Target, a DUF2249 domain-containing protein from an unclassified Mesorhizobium (possibly one domain of it): MGGKSPANFNEEQQDEPYDVRRLHAARKQSAIMSMFDGLEPGQTFSVILDFDPGRLMRQCEASFAGDLVWVCLEIGPPEWLIEIGKRETAR

Starting nanobody, numbered sequentially rather than by an antibody scheme: QVQLVESGGGMVQPGGSLRLSCAASGFTLSKRAMSWVRRAPGKGPEWVSTIIGEEARTYYADSVKGRFTISRDNAKNTLYLQMNSLKPEDTALYYCARLTGLGARGPRYDHWGQGTQVTVSS

Backbone model:
């Protein structure tokens, strides 16, 4: 199911964004890339960054031949909130 | 402290127009994805519209496309919803909300306003 626009609203507790701000600086990008590489097409996750995401976006683009999901929900500095994922290829 | 205050609701006849405002404080509105969500009597919340990114990309529920327009005024830190050709089905409490996710389980929000009532009736 590849809905990008909000299709429904849920009042229950939702999954929290992956917050890399507390990781060592040397490990922030590789932690996110590990999660990204593990995604199937159609899956996404939210991430909170405290660094400019430009290089990360280019790495995601280089590592996935299909359409990248990249939606900047909060524009930094001091922090960015990004929905990152892989778009469903068959639809 | 983040605060969202909606205004501009009221009573209007079918076919009429209203413009809702959402005054934001405690954050820069143009740096956050923002939505309008409505809750009709006896029903759950329904997503209406979203504005995302520096480019102000806009998205609409099918039920409001062509009739509603989301916009923002960065200088006033205010979000708007222009509602035209209103129908009785648009009667609802309208909220602005700050978006924090767009997963397969639907949108996530961390802050809501108190809402402004729109009533479309003769």
């Amino acid at each position: 199911m590849g809905g990008k626009s909000p299709a429904n609203f849920n009042e229950e507790q939702q999954d929290e964004p992956y917050d890399v701000r507390r990781l060592h600086a040397a490990r922030k990008q590789s932690a996110i890339m590990s999660m990204f590489d593990g995604l199937e097409p159609g899956q996404t996750f939210s991430v909170i960054l405290d660094f400019d995401p430009g290089r990360l976006m280019r790495q995601c683009e280089a590592s996935f031949a299909g359409d990248l999901v990249w939606v900047c929900l909060e524009i930094g500095p001091p922090e960015w909130l990004i929905e990152i994922g892989k778009r469903e290829t068959a639809r | 402290q983040v605060q969202l205050v909606e205004s501009g609701g009221g009573m209007v006849q079918p076919g009429g127009s209203l413009r809702l405002s959402c005054a934001a404080s405690g954050f820069t509105l143009s740096k956050r994805a923002m939505s309008w969500v409505r809750r009709a009597p006896g029903k759950g919340p329904e997503w209406v519209s979203t504005i995302i990114g520096e480019e102000a990309r806009t998205y609409y529920a099918d039920s409001v496309k062509g009739r509603f327009t989301i916009s923002r005024d960065n200088a006033k830190n205010t979000l708007y919803l222009q509602m035209n050709s209103l129908k009785p089905e648009d009667t609802a409490l309208y909220y602005c909300a700050r978006l924090t996710g767009l997963g397969a389980r639907g949108p996530r929000y961390d802050h809501w306003g108190q809402g402004t009532q729109v009533t479309v009736s003769s």

The site centers on the target strand running through Val71, Leu73 and Glu74. The nanobody's CDR1 pairs backbone to backbone with target Leu73 and Ile75, while CDR3 reaches across to target Ser46, Leu81 and Glu83. Structures and outcomes alike come from computation, not experiment. Each variant edits the parent, the best nanobody so far.

## Variant 1: Glu54→Arg

Glu54 in CDR2 rests against target Ile75. With arginine, predicted affinity is essentially unchanged, and the parent stays. The contact survives the charge reversal, suggesting that charge matters little here.

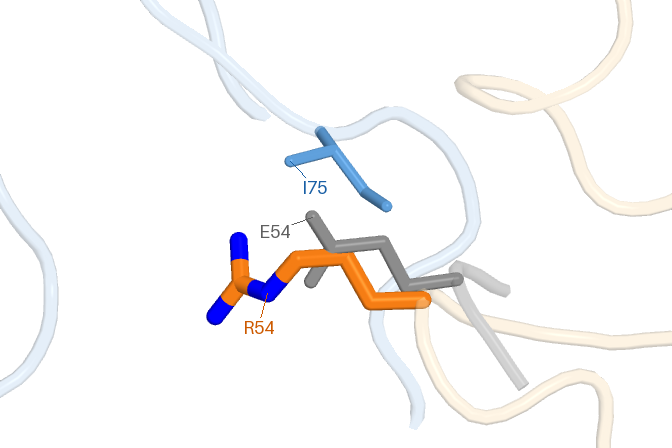
Glu54→Arg beside target Ile75, with the old side chain gray, the new one orange and the target blue. The close-ups each come from a single predicted structure, whose polar contacts are dashed; some don't hold up in repeat predictions, and the text doesn't count them.

## Variant 2: Lys31→Arg

Lys31 in CDR1 touches target Ile75 and shares a backbone hydrogen bond with it. The variant scores level with the parent and is not kept. Arginine adds hydrogen bonds to the backbone of target Ile75, Gly76 and Pro77, perhaps offset by packing lost at binder Glu54 and Thr100.

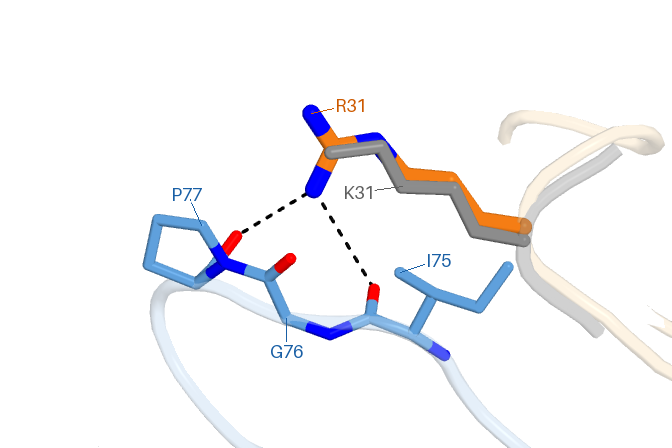
Lys31→Arg beside target Ile75, Gly76 and Pro77.

## Variant 3: Leu102→Trp, Gly103→Pro, Arg105→Leu, Pro107→Ala

In CDR3, Leu102 covers target Val71, Leu73 and Glu83, Pro107 meets target Pro6, and Gly103 and Arg105 only graze the surface. This variant is a poorer predicted binder, with no reliable placement. Tryptophan may be too bulky, or proline may distort the loop.

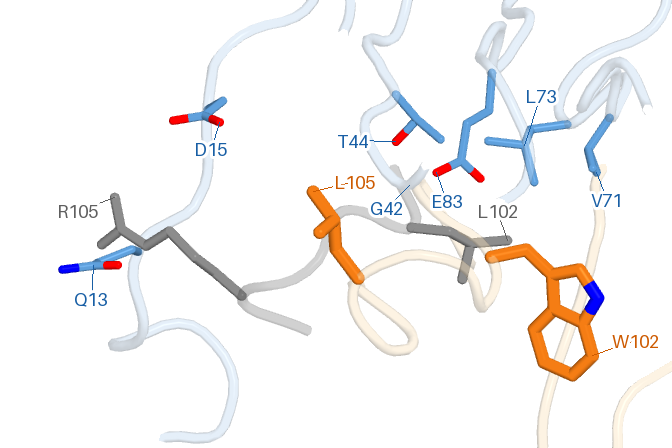
Leu102→Trp and Arg105→Leu with target Asp15, Val71, Leu73 and Glu83.

## Variant 4: Lys31→Arg, Leu102→Ile, Gly103→Leu, Pro107→Arg

Lys31, Leu102 and Pro107 have the contacts just described, and Gly103 skims target Thr44 and Glu83. Predicted affinity increases, making this the new parent.

The pose shifts. Leu103 lies against target Thr44, Val69, Val71 and Glu83, and its backbone hydrogen-bonds to that glutamate. Ile102 still covers target Val71 and Leu73, Arg31 bonds to the target backbone, and Arg107 finds no lasting partner. Burial of Leu103 plausibly helps, though it is not tested alone.

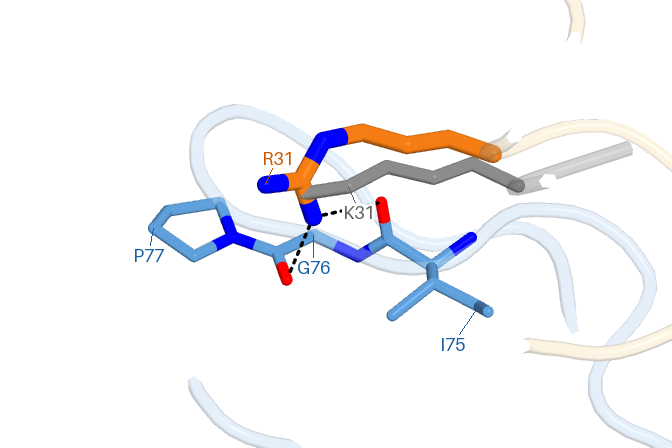
Lys31→Arg near target Ile75, Gly76 and Pro77.

## Variant 5: Thr100→Leu

Thr100 in CDR3 contacts target Pro17 and Leu81, and its backbone bonds to target Ser46. The edit is computed to be unfavorable and is dropped. Leucine keeps the other contacts but loses target Leu81, while binder Arg31 loses its bond to target Gly76. Either loss could contribute.

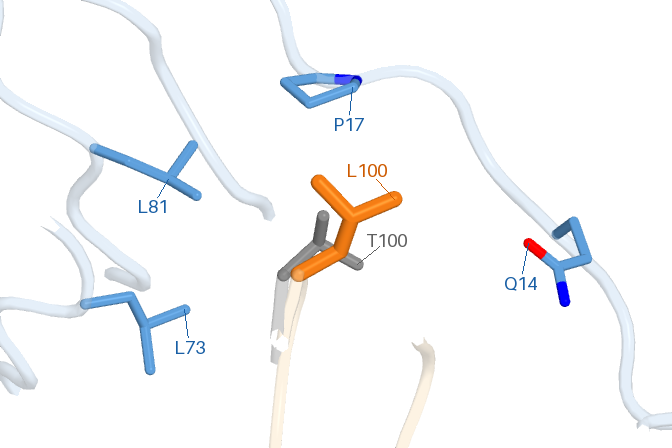
Thr100→Leu among target Gln14, Pro17, Leu73 and Leu81.

## Variant 6: Gly101→Tyr, Ile102→Arg, Leu103→Lys, Arg105→Tyr

Ile102 and Leu103 cover target Val69, Val71 and Leu73, whereas binder Gly101 makes marginal contact and Arg105 none that persists. The variant scores far below the parent and has no dependable pose. Placing two charges on a hydrophobic patch is a likely cost.

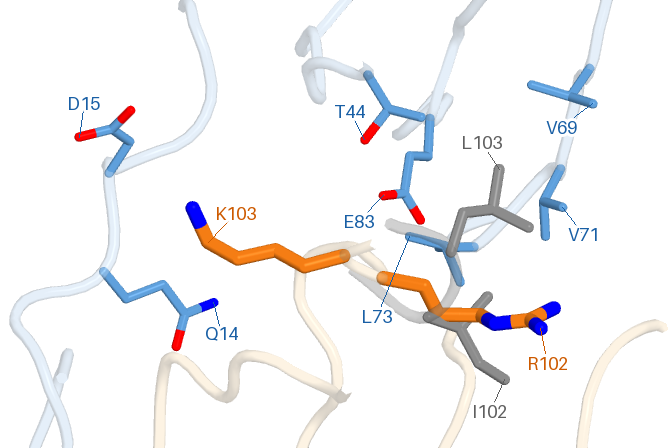
Leu103→Lys and Ile102→Arg, overlaid on the parent's pose, with target Val69, Val71, Leu73 and Glu83.

## Variant 7: Glu54→Tyr, Leu103→Phe, Arg108→Gly, Asp110→Leu

Leu103 sits on the target's valines, and Arg108 forms a salt bridge with target Glu83. Binder Glu54 and Asp110 make little or no contact. Predicted affinity decreases sharply, leaving the placement uncertain. Losing the salt bridge or crowding position 103 could be responsible.

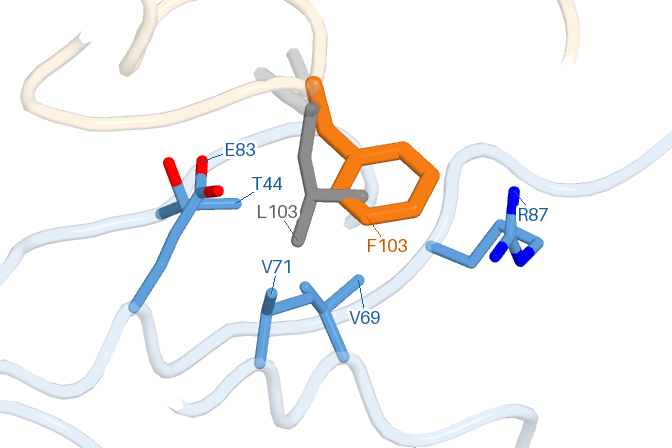
Leu103→Phe with target Thr44, Val69, Val71 and Glu83.

## Variant 8: Thr100→Leu, Arg105→Lys, Gly106→Thr

Thr100 touches target Pro17, Ser46 and Leu81, while binder Arg105 and Gly106 lack stable partners. The combination scores above the parent and replaces it.

Leu100 now retains target Leu81, and binder Leu103 trades target Thr44 for Trp70. Lys105 merely brushes target Glu88, and Thr106 holds no contact. Since Thr100→Leu alone is unfavorable, the accompanying edits may act through loop shape; the contacts do not clearly explain the gain.

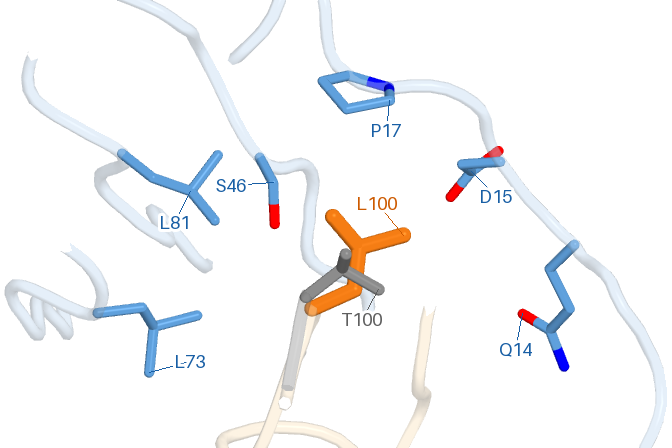
Thr100→Leu among target Pro17, Ser46, Leu73 and Leu81.

## Variant 9: Leu103→Ile

Leu103 nestles against target Val69, Trp70, Val71 and Glu83. Its isomer gives a far poorer predicted binder, without a credible pose. Hydrophobicity hardly changes, so shape probably matters: branching next to the backbone may disturb packing or the hydrogen bond to target Glu83.

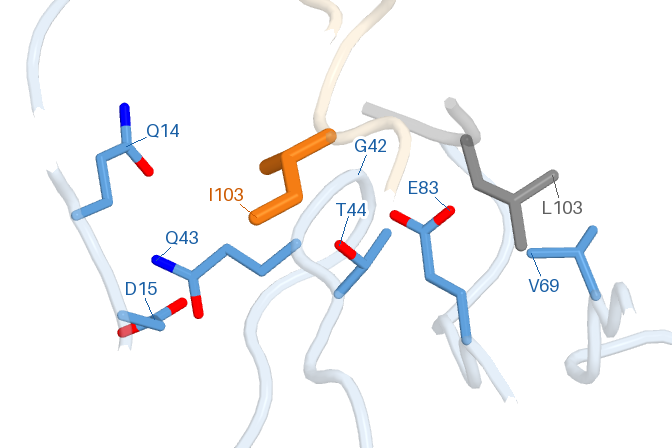
Leu103→Ile, overlaid on the parent's pose, with target Thr44, Val69 and Glu83.

## Variant 10: Arg31→Pro, Tyr109→Asn, His111→Ala

Arg31 bonds to the backbone of target Ile75 and Gly76. In CDR3, Tyr109 grazes target Gln13 and His111 has no regular partner. These edits are computed to be strongly unfavorable, and no clear pose emerges. Proline lacks an amide hydrogen and restricts the backbone, so it may disrupt CDR1 pairing.

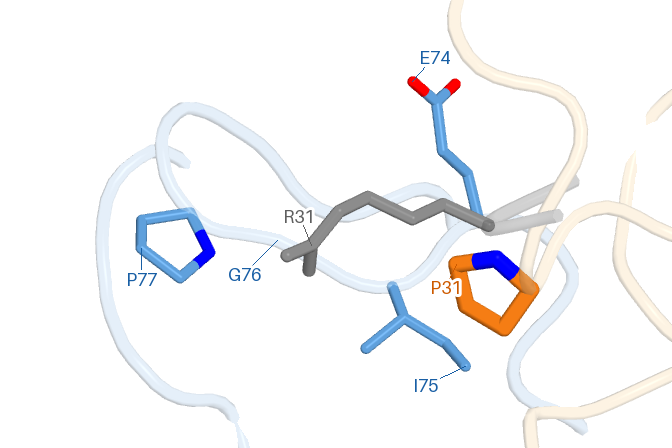
Arg31→Pro, overlaid on the parent's pose, with target Glu74 through Pro77.

## Variant 11: Arg31→Asn, Arg32→Tyr, Ala104→Phe, Arg108→Tyr

Arg31 holds the target backbone, and Arg32 and Arg108 pair with target Glu74 and Glu83, respectively. Ala104 lightly touches target Gly42, Thr44 and Glu83. Predicted affinity decreases greatly, and the pose is unresolved. Removing both salt bridges is a plausible cause, though no edit is isolated.

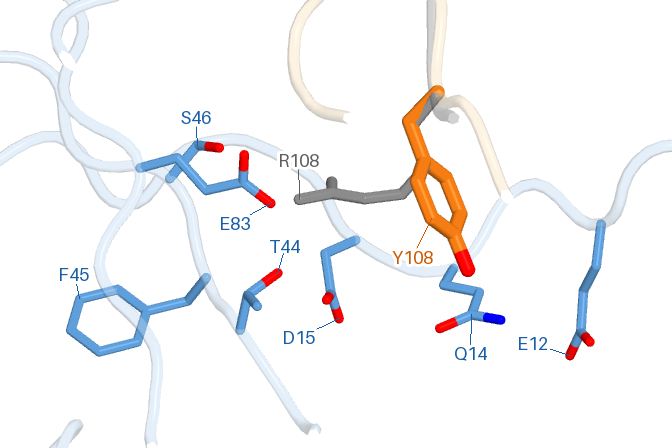
Arg108→Tyr, overlaid on the parent's pose, with target Thr44, Ser46 and Glu83.

## Variant 12: Glu54→Pro, Ala56→Gly, Leu100→Thr, Leu103→Gly

Glu54 meets target Ile75, Ala56 has no consistent contact, and the two leucines cover patches around target Leu81 and Val69. The result scores well below the parent and cannot be placed reliably. Stripping CDR3 of hydrophobic bulk probably hurts, and CDR2 may also change shape.

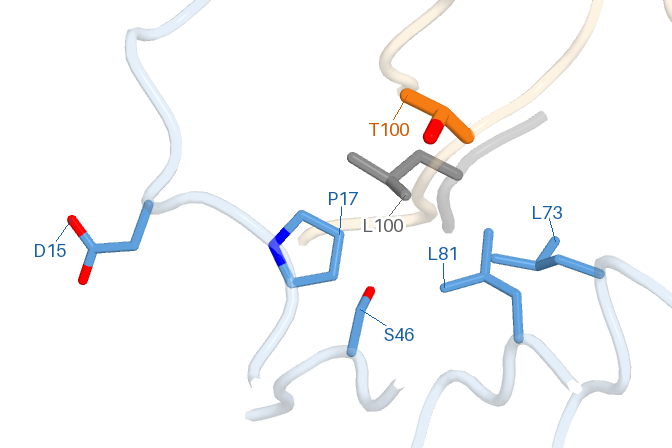
Leu100→Thr with target Pro17, Ser46 and Leu81.

## Variant 13: Tyr109→Met

Tyr109 makes only glancing contact with target Gln13. Methionine yields a poorer predicted binder, so variant 8 remains the parent. Met109 reaches target Phe9, but binder Leu100 and Leu103 lose target Leu81 and Trp70, respectively, suggesting a peripheral gain at the expense of central packing.

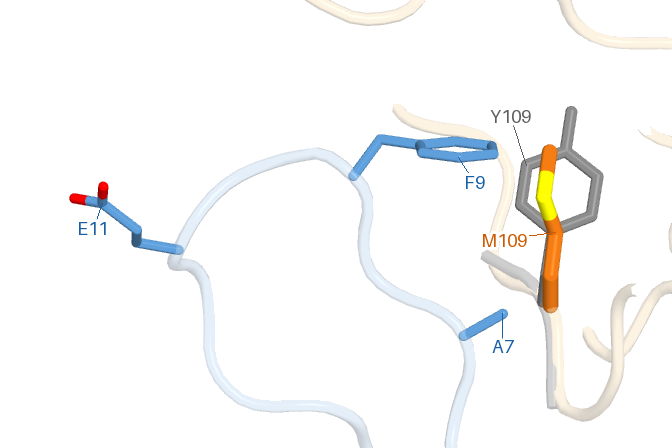
Tyr109→Met near target Ala7, Phe9 and Glu11.

## Variant 14: Ala104→Phe

Ala104 in CDR3 scarcely reaches target Gly42, Thr44 and Glu83. The edit is computed to be favorable and is carried forward.

In a shifted pose, the ring contacts target Gly42, Thr44, Val69, Gly85, Lys86 and Arg87. Binder Leu103 exchanges target Trp70 for Thr44 and Ile84. Phenylalanine apparently fills space that alanine leaves open, which points to the arginine replacements as the trouble in variant 11.

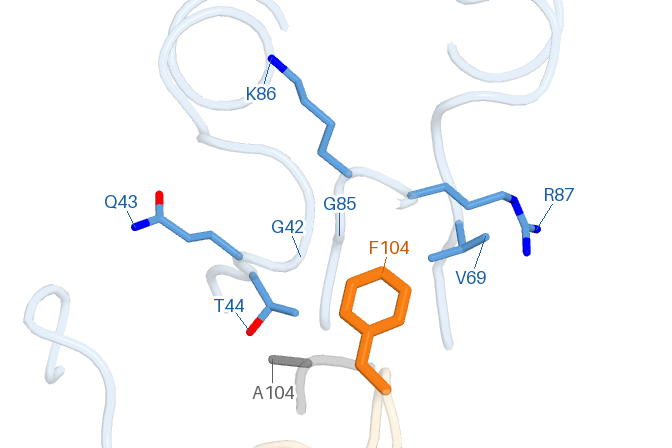
Ala104→Phe among target Gly42, Thr44, Val69 and Gly85 through Arg87.

## Variant 15: Arg32→Phe, Glu54→Leu, Phe104→Asn

Arg32 pairs with target Glu74, Glu54 touches target Ile75, and Phe104 covers the patch around target Gly85. This is a much poorer predicted binder, with no trustworthy pose. Losing the salt bridge and the ring together may explain it.

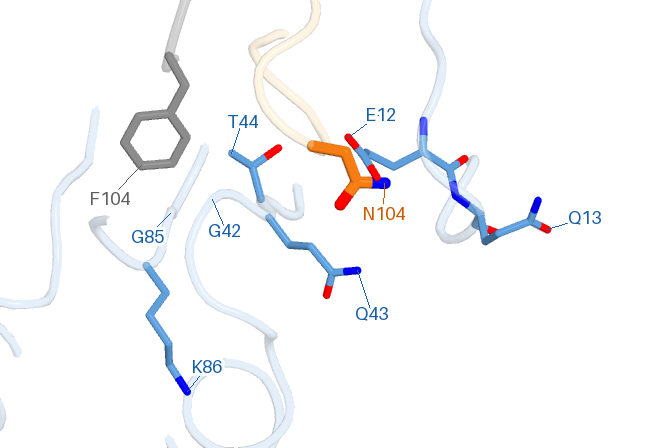
Phe104→Asn, overlaid on the parent's pose, with target Gly42, Thr44, Gly85 and Lys86.

## Variant 16: Phe104→Ser

Phe104 spans the surface between target Gly42 and Arg87. With serine, predicted affinity decreases, and the parent stands. Ser104 only skims the target, and binder Leu103 loses target Thr44 and Ile84. Like alanine, serine seems too small for this space.

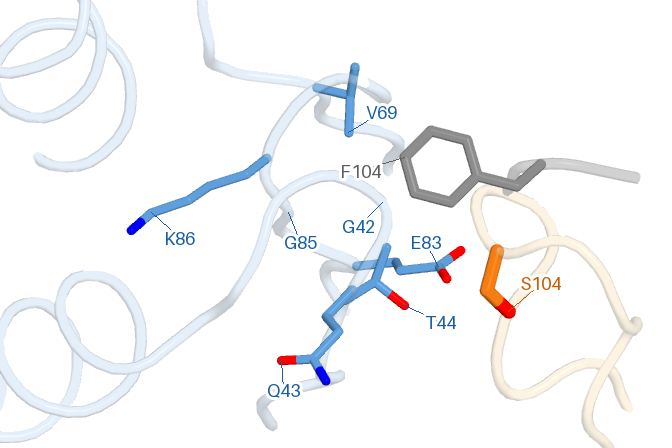
Phe104→Ser with target Gly42, Thr44, Val69 and Glu83.

## What the predictions favor

The best design is variant 14, a far better predicted binder than the start: QVQLVESGGGMVQPGGSLRLSCAASGFTLSRRAMSWVRRAPGKGPEWVSTIIGEEARTYYADSVKGRFTISRDNAKNTLYLQMNSLKPEDTALYYCARLLGILFKTRRYDHWGQGTQVTVSS

It carries Lys31→Arg, Thr100→Leu, Leu102→Ile, Gly103→Leu, Ala104→Phe, Arg105→Lys, Gly106→Thr and Pro107→Arg, and its interface is modelled with confidence.

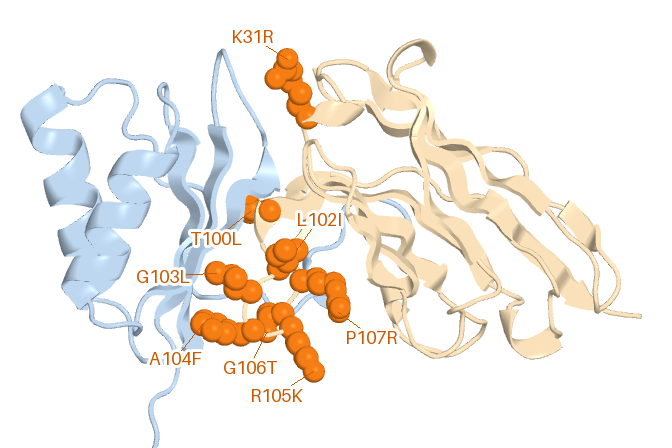
The final complex, with the target pale blue, the binder pale orange and side chains that differ from the start as orange spheres.

The predictions favor a hydrophobic CDR3 lying across the target's strands: Ile102 over target Val71 and Leu73, leucine rather than isoleucine at 103, and a large ring at 104. Leu100, against target Pro17 and Leu81, is favored only alongside the edits at 105 and 106.

Polar contacts frame this core. Binder positions 31 and 33 pair with the backbone of target Ile75 and Leu73. Arg32 forms a salt bridge with target Glu74, and Arg108 forms one with target Glu83 while bonding to target Thr44 and Ser46.

The predictions disfavor small residues at 104 and methionine at 109. On the weaker evidence of combined edits, they also disfavor charges at 102 and 103, proline at 31 or 103, and loss of either salt-bridging arginine.